Designing a minibinder against a rhodanese-like protein

The target was a rhodanese-like domain-containing protein from Thermodesulfobacteriota.

Target sequence: MAINTGDDEAIDIAIFKKIISQNPDSIQLIDVRDKDEYAAGHFKTAVNIPTDELEKQIKTLSDAKPIVFVCNTGAKSGEAYYMLQDLRPDLKKVQYLDAECTYSADSTYKIQKPK

Starting binder: QLDYLFSMSPEELEEIFSKGLMEEVEKKNASEDDIAYINYLLKRYMKTGDRQYKIDLVNDIKQIMAQ

Computed backbone of the complex, before any changes:
């Protein structure tokens, strides 16, 4: 049997797209971009917790559903992932989207592999 | 019919997949995306031990096998 042996910390883009389009409520989607960026356009189900506020709110995060961090690239979302590994090791279901993301005001989006 | 899968460990699930269950799923004309998602859920269950991944995995398989 073929099992995907790719990087487990970064969710596969195709998998992320399937979740967002078919069952977006199955994950806790956290947008770690600045408040103004989030207000200008974001994934429909995403909650905004900018990286500079994440540590203050880290205790509010629940393990009820998998957490997926998103941003414009993979940089801030990757930093958020590693912060959770350090500060909330009890949260086992955490990944981040390592992708170039463009957001539009109507909640449409474009997701491309990182450069 | 496939409910016994709910009681399996990650190692048992991986073994039964290699012994042909995944081939049976593929014979039901499961899409490439469905197969990829099943494998993703198995990998996440093996990594985390979190039962929700197993529940989602088994339910997807049951739905595919019922078509």
């Amino acid at each position: 049997m073929a099992i995907n042996t790719g990087d487990d910390e970064a969710i596969d883009i195709a998998i992320f797209k399937k979740i967002i389009s078919q069952n977006p409520d199955s994950i806790q989607l956290i947008d770690v971009r600045d408040k103004d960026e989030y207000a200008a356009g974001h994934f429909k189900t995403a909650v905004n917790i900018p990286t500079d506020e994440l540590e203050k709110q880290i205790k509010t995060l629940s393990d009820a559903k998998p957490i997926v961090f998103v941003c414009n690239t993979g940089a801030k979302s990757g930093e958020a992932y590693y912060m959770l590994q350090d500060l909330r090791p009890d949260l086992k279901k955490v990944q981040y989207l390592d992708a170039e993301c463009t957001y539009s005001a109507d909640s449409t989006y474009k997701i491309q592999k990182p450069k | 019919q496939l409910d016994y899968l709910f009681s399996m460990s990650p190692e048992e699930l991986e073994e039964i997949f290699s012994k042909g269950l995944m081939e049976e799923v593929e014979k039901k004309n499961a899409s490439e995306d469905d197969i990829a998602y099943i494998n993703y859920l198995l990998k996440r269950y093996m990594k985390t031990g979190d039962r929700q991944y197993k529940i989602d995995l088994v339910n997807d398989i049951k739905q595919i096998m019922a078509q």

All structures and binding effects described here were predicted by computer, and none is an experimental result.

Trial 1 changed the binder's Q to V at position 52 and D to H at position 60, two fifth-helix sites with no lasting target contact. A large gain in predicted binding followed, making this the working design. V52 settled against the target's P66 and K93, while H60 only grazed its K18. Valine plausibly suited the proline ring and the hydrocarbon stem of the lysine, though either mutation could have contributed.

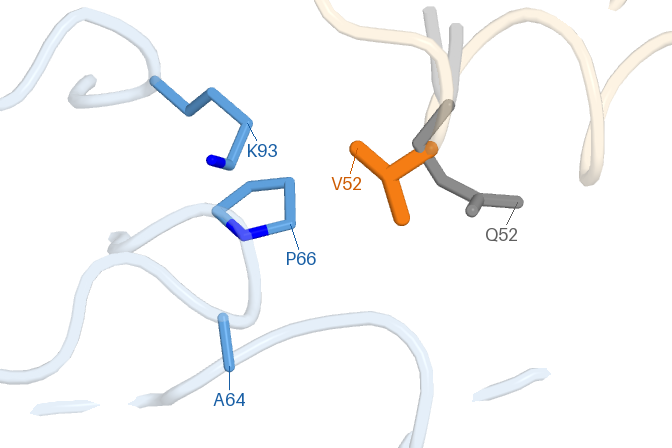
Q to V at position 52, with the old side chain gray, the new one orange, and target residues A64, P66 and K93 blue. Only one of the repeated predictions is pictured each time, with dashes for its possible hydrogen bonds; the description keeps to bonds found in a majority of the models.

Trial 2 changed A to G at position 36, T to M at 48, D to F at 50 and D to G at 56. A36 and D56 brushed the target's I15 and S26, respectively, and T48 rested on its K92. D50, in a loop, formed a salt bridge with target K93 despite the like charge of target D63 nearby. The variant was predicted to be far less able to bind, and no reliable complex emerged. Losing the bridge may have hurt, as may putting flexible glycines into helices.

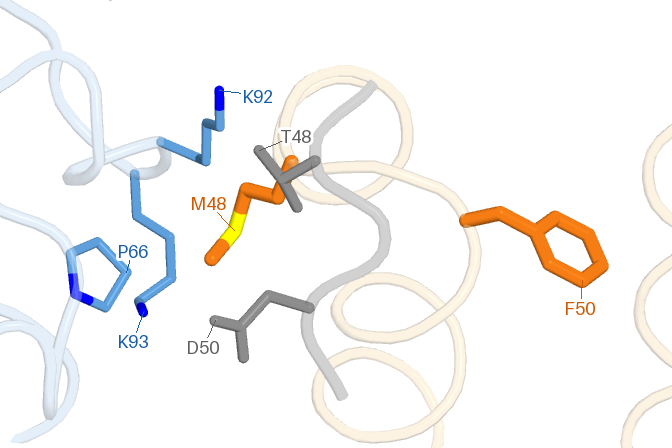
D to F at position 50 and T to M at 48, beside target P66, K92 and K93.

Trial 3 changed M to Q at position 8, D to E at 33, V to D at 52 and D to L at 56. Loop residue M8 had no regular partner, D33 leaned on target K18, V52 met target P66 and K93, and D56 skimmed target S26. Interaction was strongly disfavoured in the model, leaving the binder's placement uncertain. One suspect was D52, which put a charge where valine had made nonpolar contact.

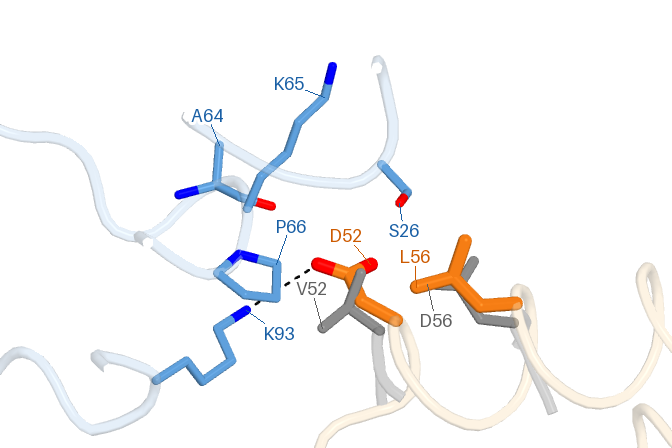
V to D at position 52 and D to L at 56, near target S26, P66 and K93.

Trial 4 changed Y to W at position 40 and Y to D at 53. From the fourth helix, Y40 lay against the target's I11, I15 and Q95 and hydrogen-bonded to that glutamine, while Y53 covered target P66 and K93. The computed result was severely impaired binding, with no convincing docked structure. Tryptophan is bulkier and lacks tyrosine's hydroxyl, and aspartate offers little nonpolar surface, so both patches may have suffered.

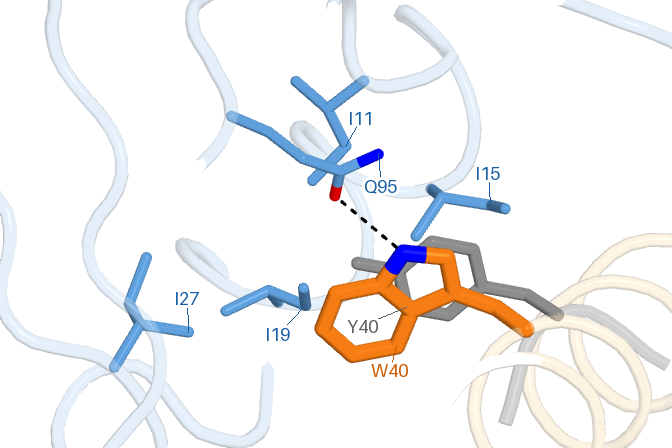
Y to W at position 40, among target I11, I15, I19 and Q95.

Trial 5 changed D to F at position 34, A to M at 36, R to W at 44 and V to D at 52. D34 had a salt bridge to target K18, A36 lightly touched target I15, R44 lay along target Q95, and V52 met target P66 and K93. This binder was expected to be much less able to hold the target, and its contacts could not be assigned. The lost charge pair and the reappearance of D52 were both plausible causes.

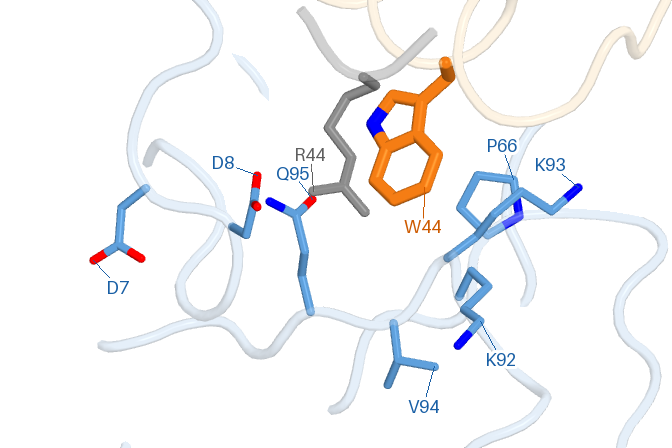
R to W at position 44, near target D8, K93 and Q95.

Trial 6 changed Y to S at position 40 and R to S at 44. Both old residues contacted the target's Q95, with Y40 also covering its I11 and I15. Predicted interaction was heavily disfavoured, and no trustworthy arrangement was found. Serine keeps a hydroxyl, but was probably too short to replace the tyrosine's reach or its cover over the isoleucines.

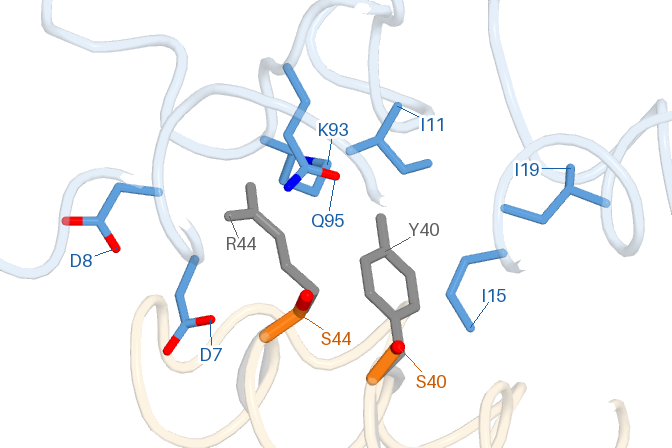
Y to S at position 40 and R to S at 44, with target D8, I11, I15 and Q95.

Trial 7 changed Y to F at position 37 and R to L at 44. Y37 had nestled against target K18 and I19, and R44 against target Q95. A steep loss of modelled binding followed, without a dependable structure. Phenylalanine keeps the ring and drops only the hydroxyl, so the earlier contacts offered no clear explanation, and the leucine could equally have been responsible.

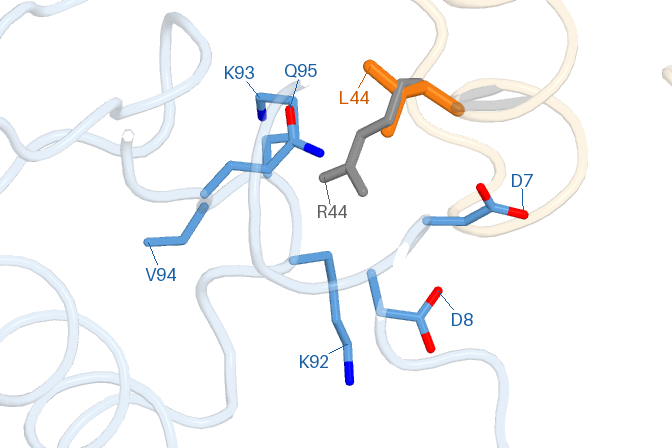
R to L at position 44, beside target D8, K93 and Q95.

Trial 8 changed V to I at position 52 and Y to V at 53, neighbours that shared the target's P66 and K93. The variant was predicted to be far less capable of binding and could not be placed with confidence. Isoleucine adds just one carbon, so losing the broad tyrosine ring seemed the likelier cause, although neither mutation was tested alone.

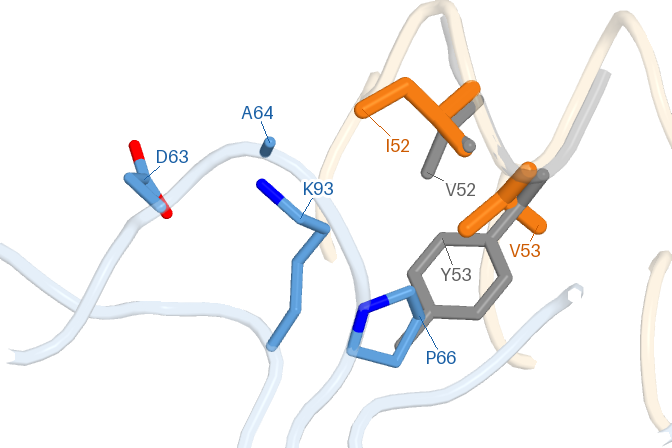
V to I at position 52 and Y to V at 53, with target D63, A64, P66 and K93.

Trial 9 changed D to E at position 33, Y to M at 40, K to R at 47 and H to W at 60. D33 and, more faintly, H60 touched target K18. Y40 occupied the target's I11, I15 and Q95 patch, and K47 formed a salt bridge with its D8. Computed interaction was sharply disfavoured, with no credible binding geometry. The mutations at 33 and 47 preserved charge, which cast more suspicion on the missing tyrosine or the bulky tryptophan.

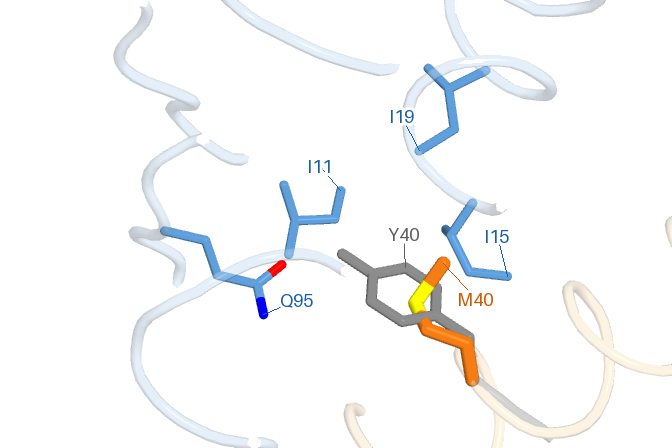
Y to M at position 40, facing target I11, I15, I19 and Q95.

Trial 10 changed only R to Q at position 44, where the fourth-helix arginine rested on target Q95. What followed was enhanced predicted binding, and Q44 joined V52 and H60 in the working design. The glutamine made just glancing contact with target D8 and Q95, so extra packing did not explain the gain. Removing a positive charge near the target's K92 and K93 may have helped, though the neutral residues tried here earlier had not rescued their variants.

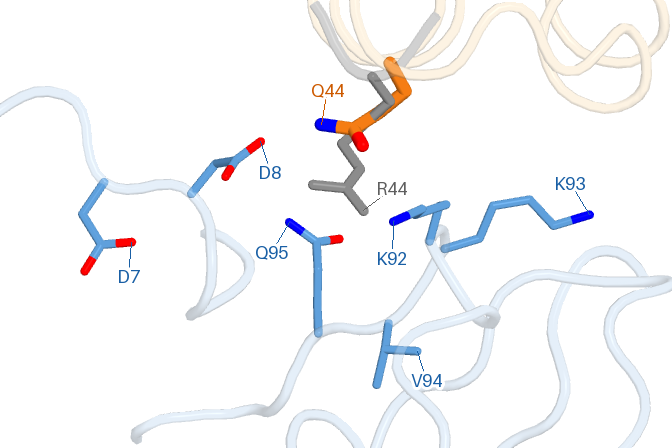
R to Q at position 44, near target D8, K92, K93 and Q95.

Trial 11 changed T to L at position 48 and D to E at 56. By now T48, at the end of the fourth helix, only skimmed target K92 and K93, while D56 brushed target N23 and S26. The variant was predicted to be better able to bind, and both mutations were kept. L48 pressed against the two lysines, and E56 hydrogen-bonded to target N23. Elsewhere, the binder's Y37 and V52 picked up packing against target I15 and P66, respectively. Longer side chains probably closed small gaps, though their contributions could not be separated.

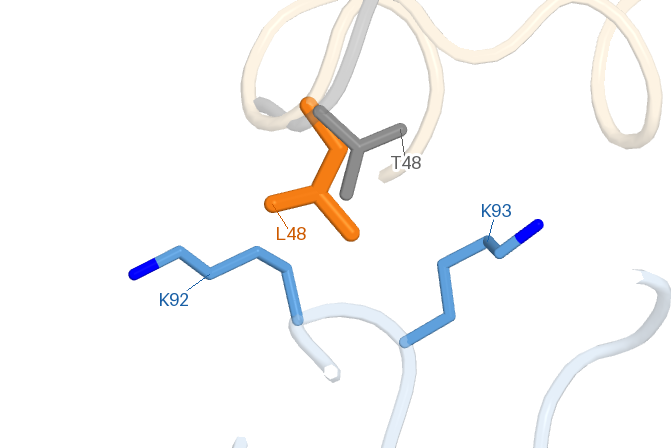
T to L at position 48, beside target K92 and K93.

Trial 12 changed Y to L at position 40 and V to Y at 52. Y40 still engaged target I11, I15 and Q95, and V52 sat on target P66. Interaction was expected to be greatly disfavoured, and the model gave no firm placement. Leucine could not supply the hydrogen bond to Q95, and a tyrosine may have crowded the site at 52.

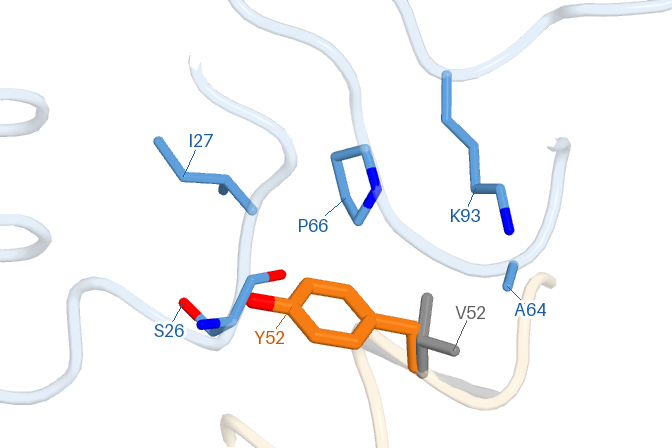
V to Y at position 52, among target S26, A64, P66 and K93.

Trial 13 changed Q to D at position 1, E to K at 26, A to P at 30 and A to L at 36. Q1 and A30 in loops and E26 in the third helix had no persistent target contact, while A36 grazed target I15. Modelled binding improved, and all four mutations entered the working design. L36 lightly touched target A14 and I15, and the others stayed out of contact. A little more nonpolar cover or an effect on the binder's own fold might have helped, but the contacts explained little.

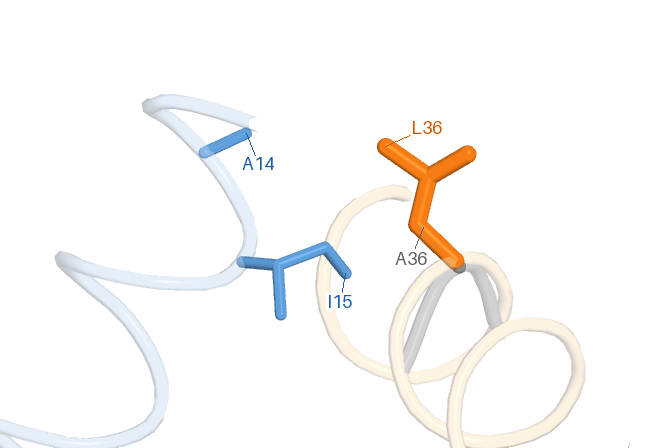
A to L at position 36, next to target A14 and I15.

Trial 14 changed D to W at position 34 and Q to H at 44. D34 paired with the charge of target K18, and Q44 just reached target Q95. The binder was predicted to be much less able to engage the target, and its position was unresolved. The broken salt bridge was a reasonable suspect, with the histidine's share unknown.

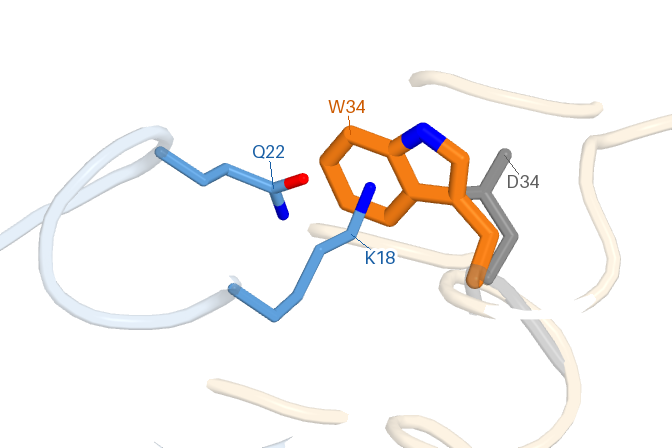
D to W at position 34, near target K18 and Q22.

Trial 15 changed D to F at position 34 and Y to D at 37. Both old residues met the target's K18, and Y37 also covered its I15 and I19. Interaction was strongly disfavoured in the prediction, which yielded no reliable complex. An acid and an aromatic ring had effectively traded places, probably mismatching both the lysine's charge and the nonpolar isoleucines.

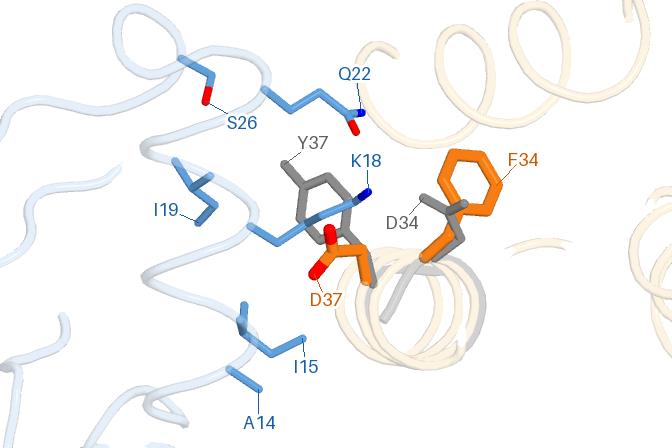
D to F at position 34 and Y to D at 37, with target I15, K18 and I19.

Trial 16 changed Y to L at position 40 alone, replacing the ring that lay across target I11, I15 and Q95. A large drop in predicted binding followed, with no well-defined docking. This mutation was therefore damaging without its partner from trial 12. Together with the W, S and M variants, it suggested that the site needed tyrosine's particular shape, its hydrogen bond, or both.

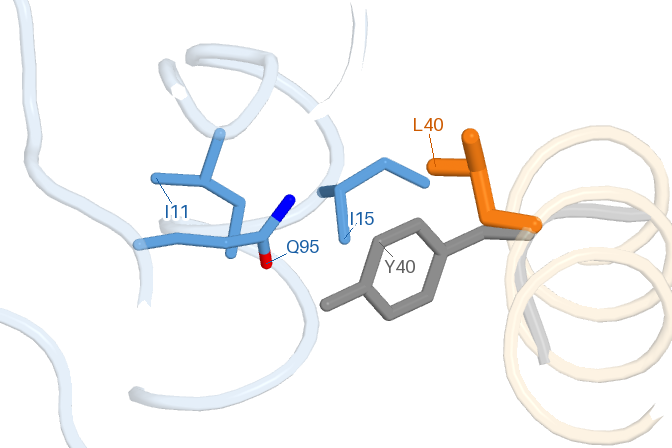
Y to L at position 40, facing target I11, I15 and Q95.

Trial 17 changed D to S at position 33 and Y to W at 37. D33 made faint contact with target A14 and K18, while Y37 fitted against target I15, K18 and I19. The variant was expected to be far less able to bind, and no clear arrangement emerged. The larger ring may not have fitted, though losing an acid near K18 could also have mattered.

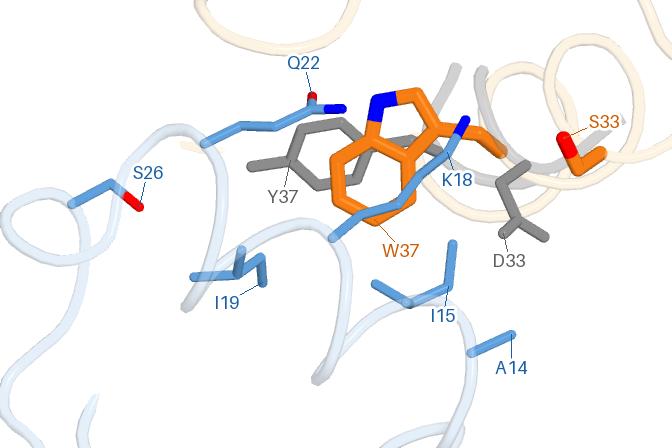
D to S at position 33 and Y to W at 37, beside target A14, I15, K18 and I19.

The best design came from trial 13. It carried the mutations of trials 1, 10, 11 and 13, had a confidently modelled interface, and was predicted to bind far better than the start.

Final binder: DLDYLFSMSPEELEEIFSKGLMEEVKKKNPSEDDILYINYLLKQYMKLGDRVYKIELVNHIKQIMAQ

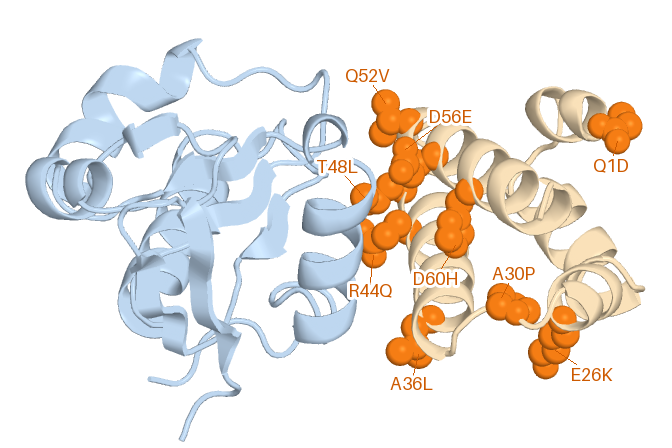
The final complex, with the target pale blue, the binder pale orange, and side chains that differ from the start as orange spheres.

Against this target, the predictions favoured a binder built around three tyrosines: Y37 on the target's I15, K18 and I19, Y40 on its I11, I15 and Q95, and Y53 on its P66 and K93. Only Y40 was tested alone. Aliphatic side chains extended that packing, with L48 on target K92 and K93 and V52 on target P66.

Around them, the favoured design matched charges, pairing D34 and D50 with target K18 and K93, and K43 and K47 with target D8. Polar E56 and H60 hydrogen-bonded to target N23 and Q22, and glutamine was preferred to arginine at 44. The predictions argued most directly against replacing Y40. With less certainty, because the mutations came in groups, they also argued against replacing the other two tyrosines, removing the acids at 34 and 50, or putting an acid or a large ring at 52.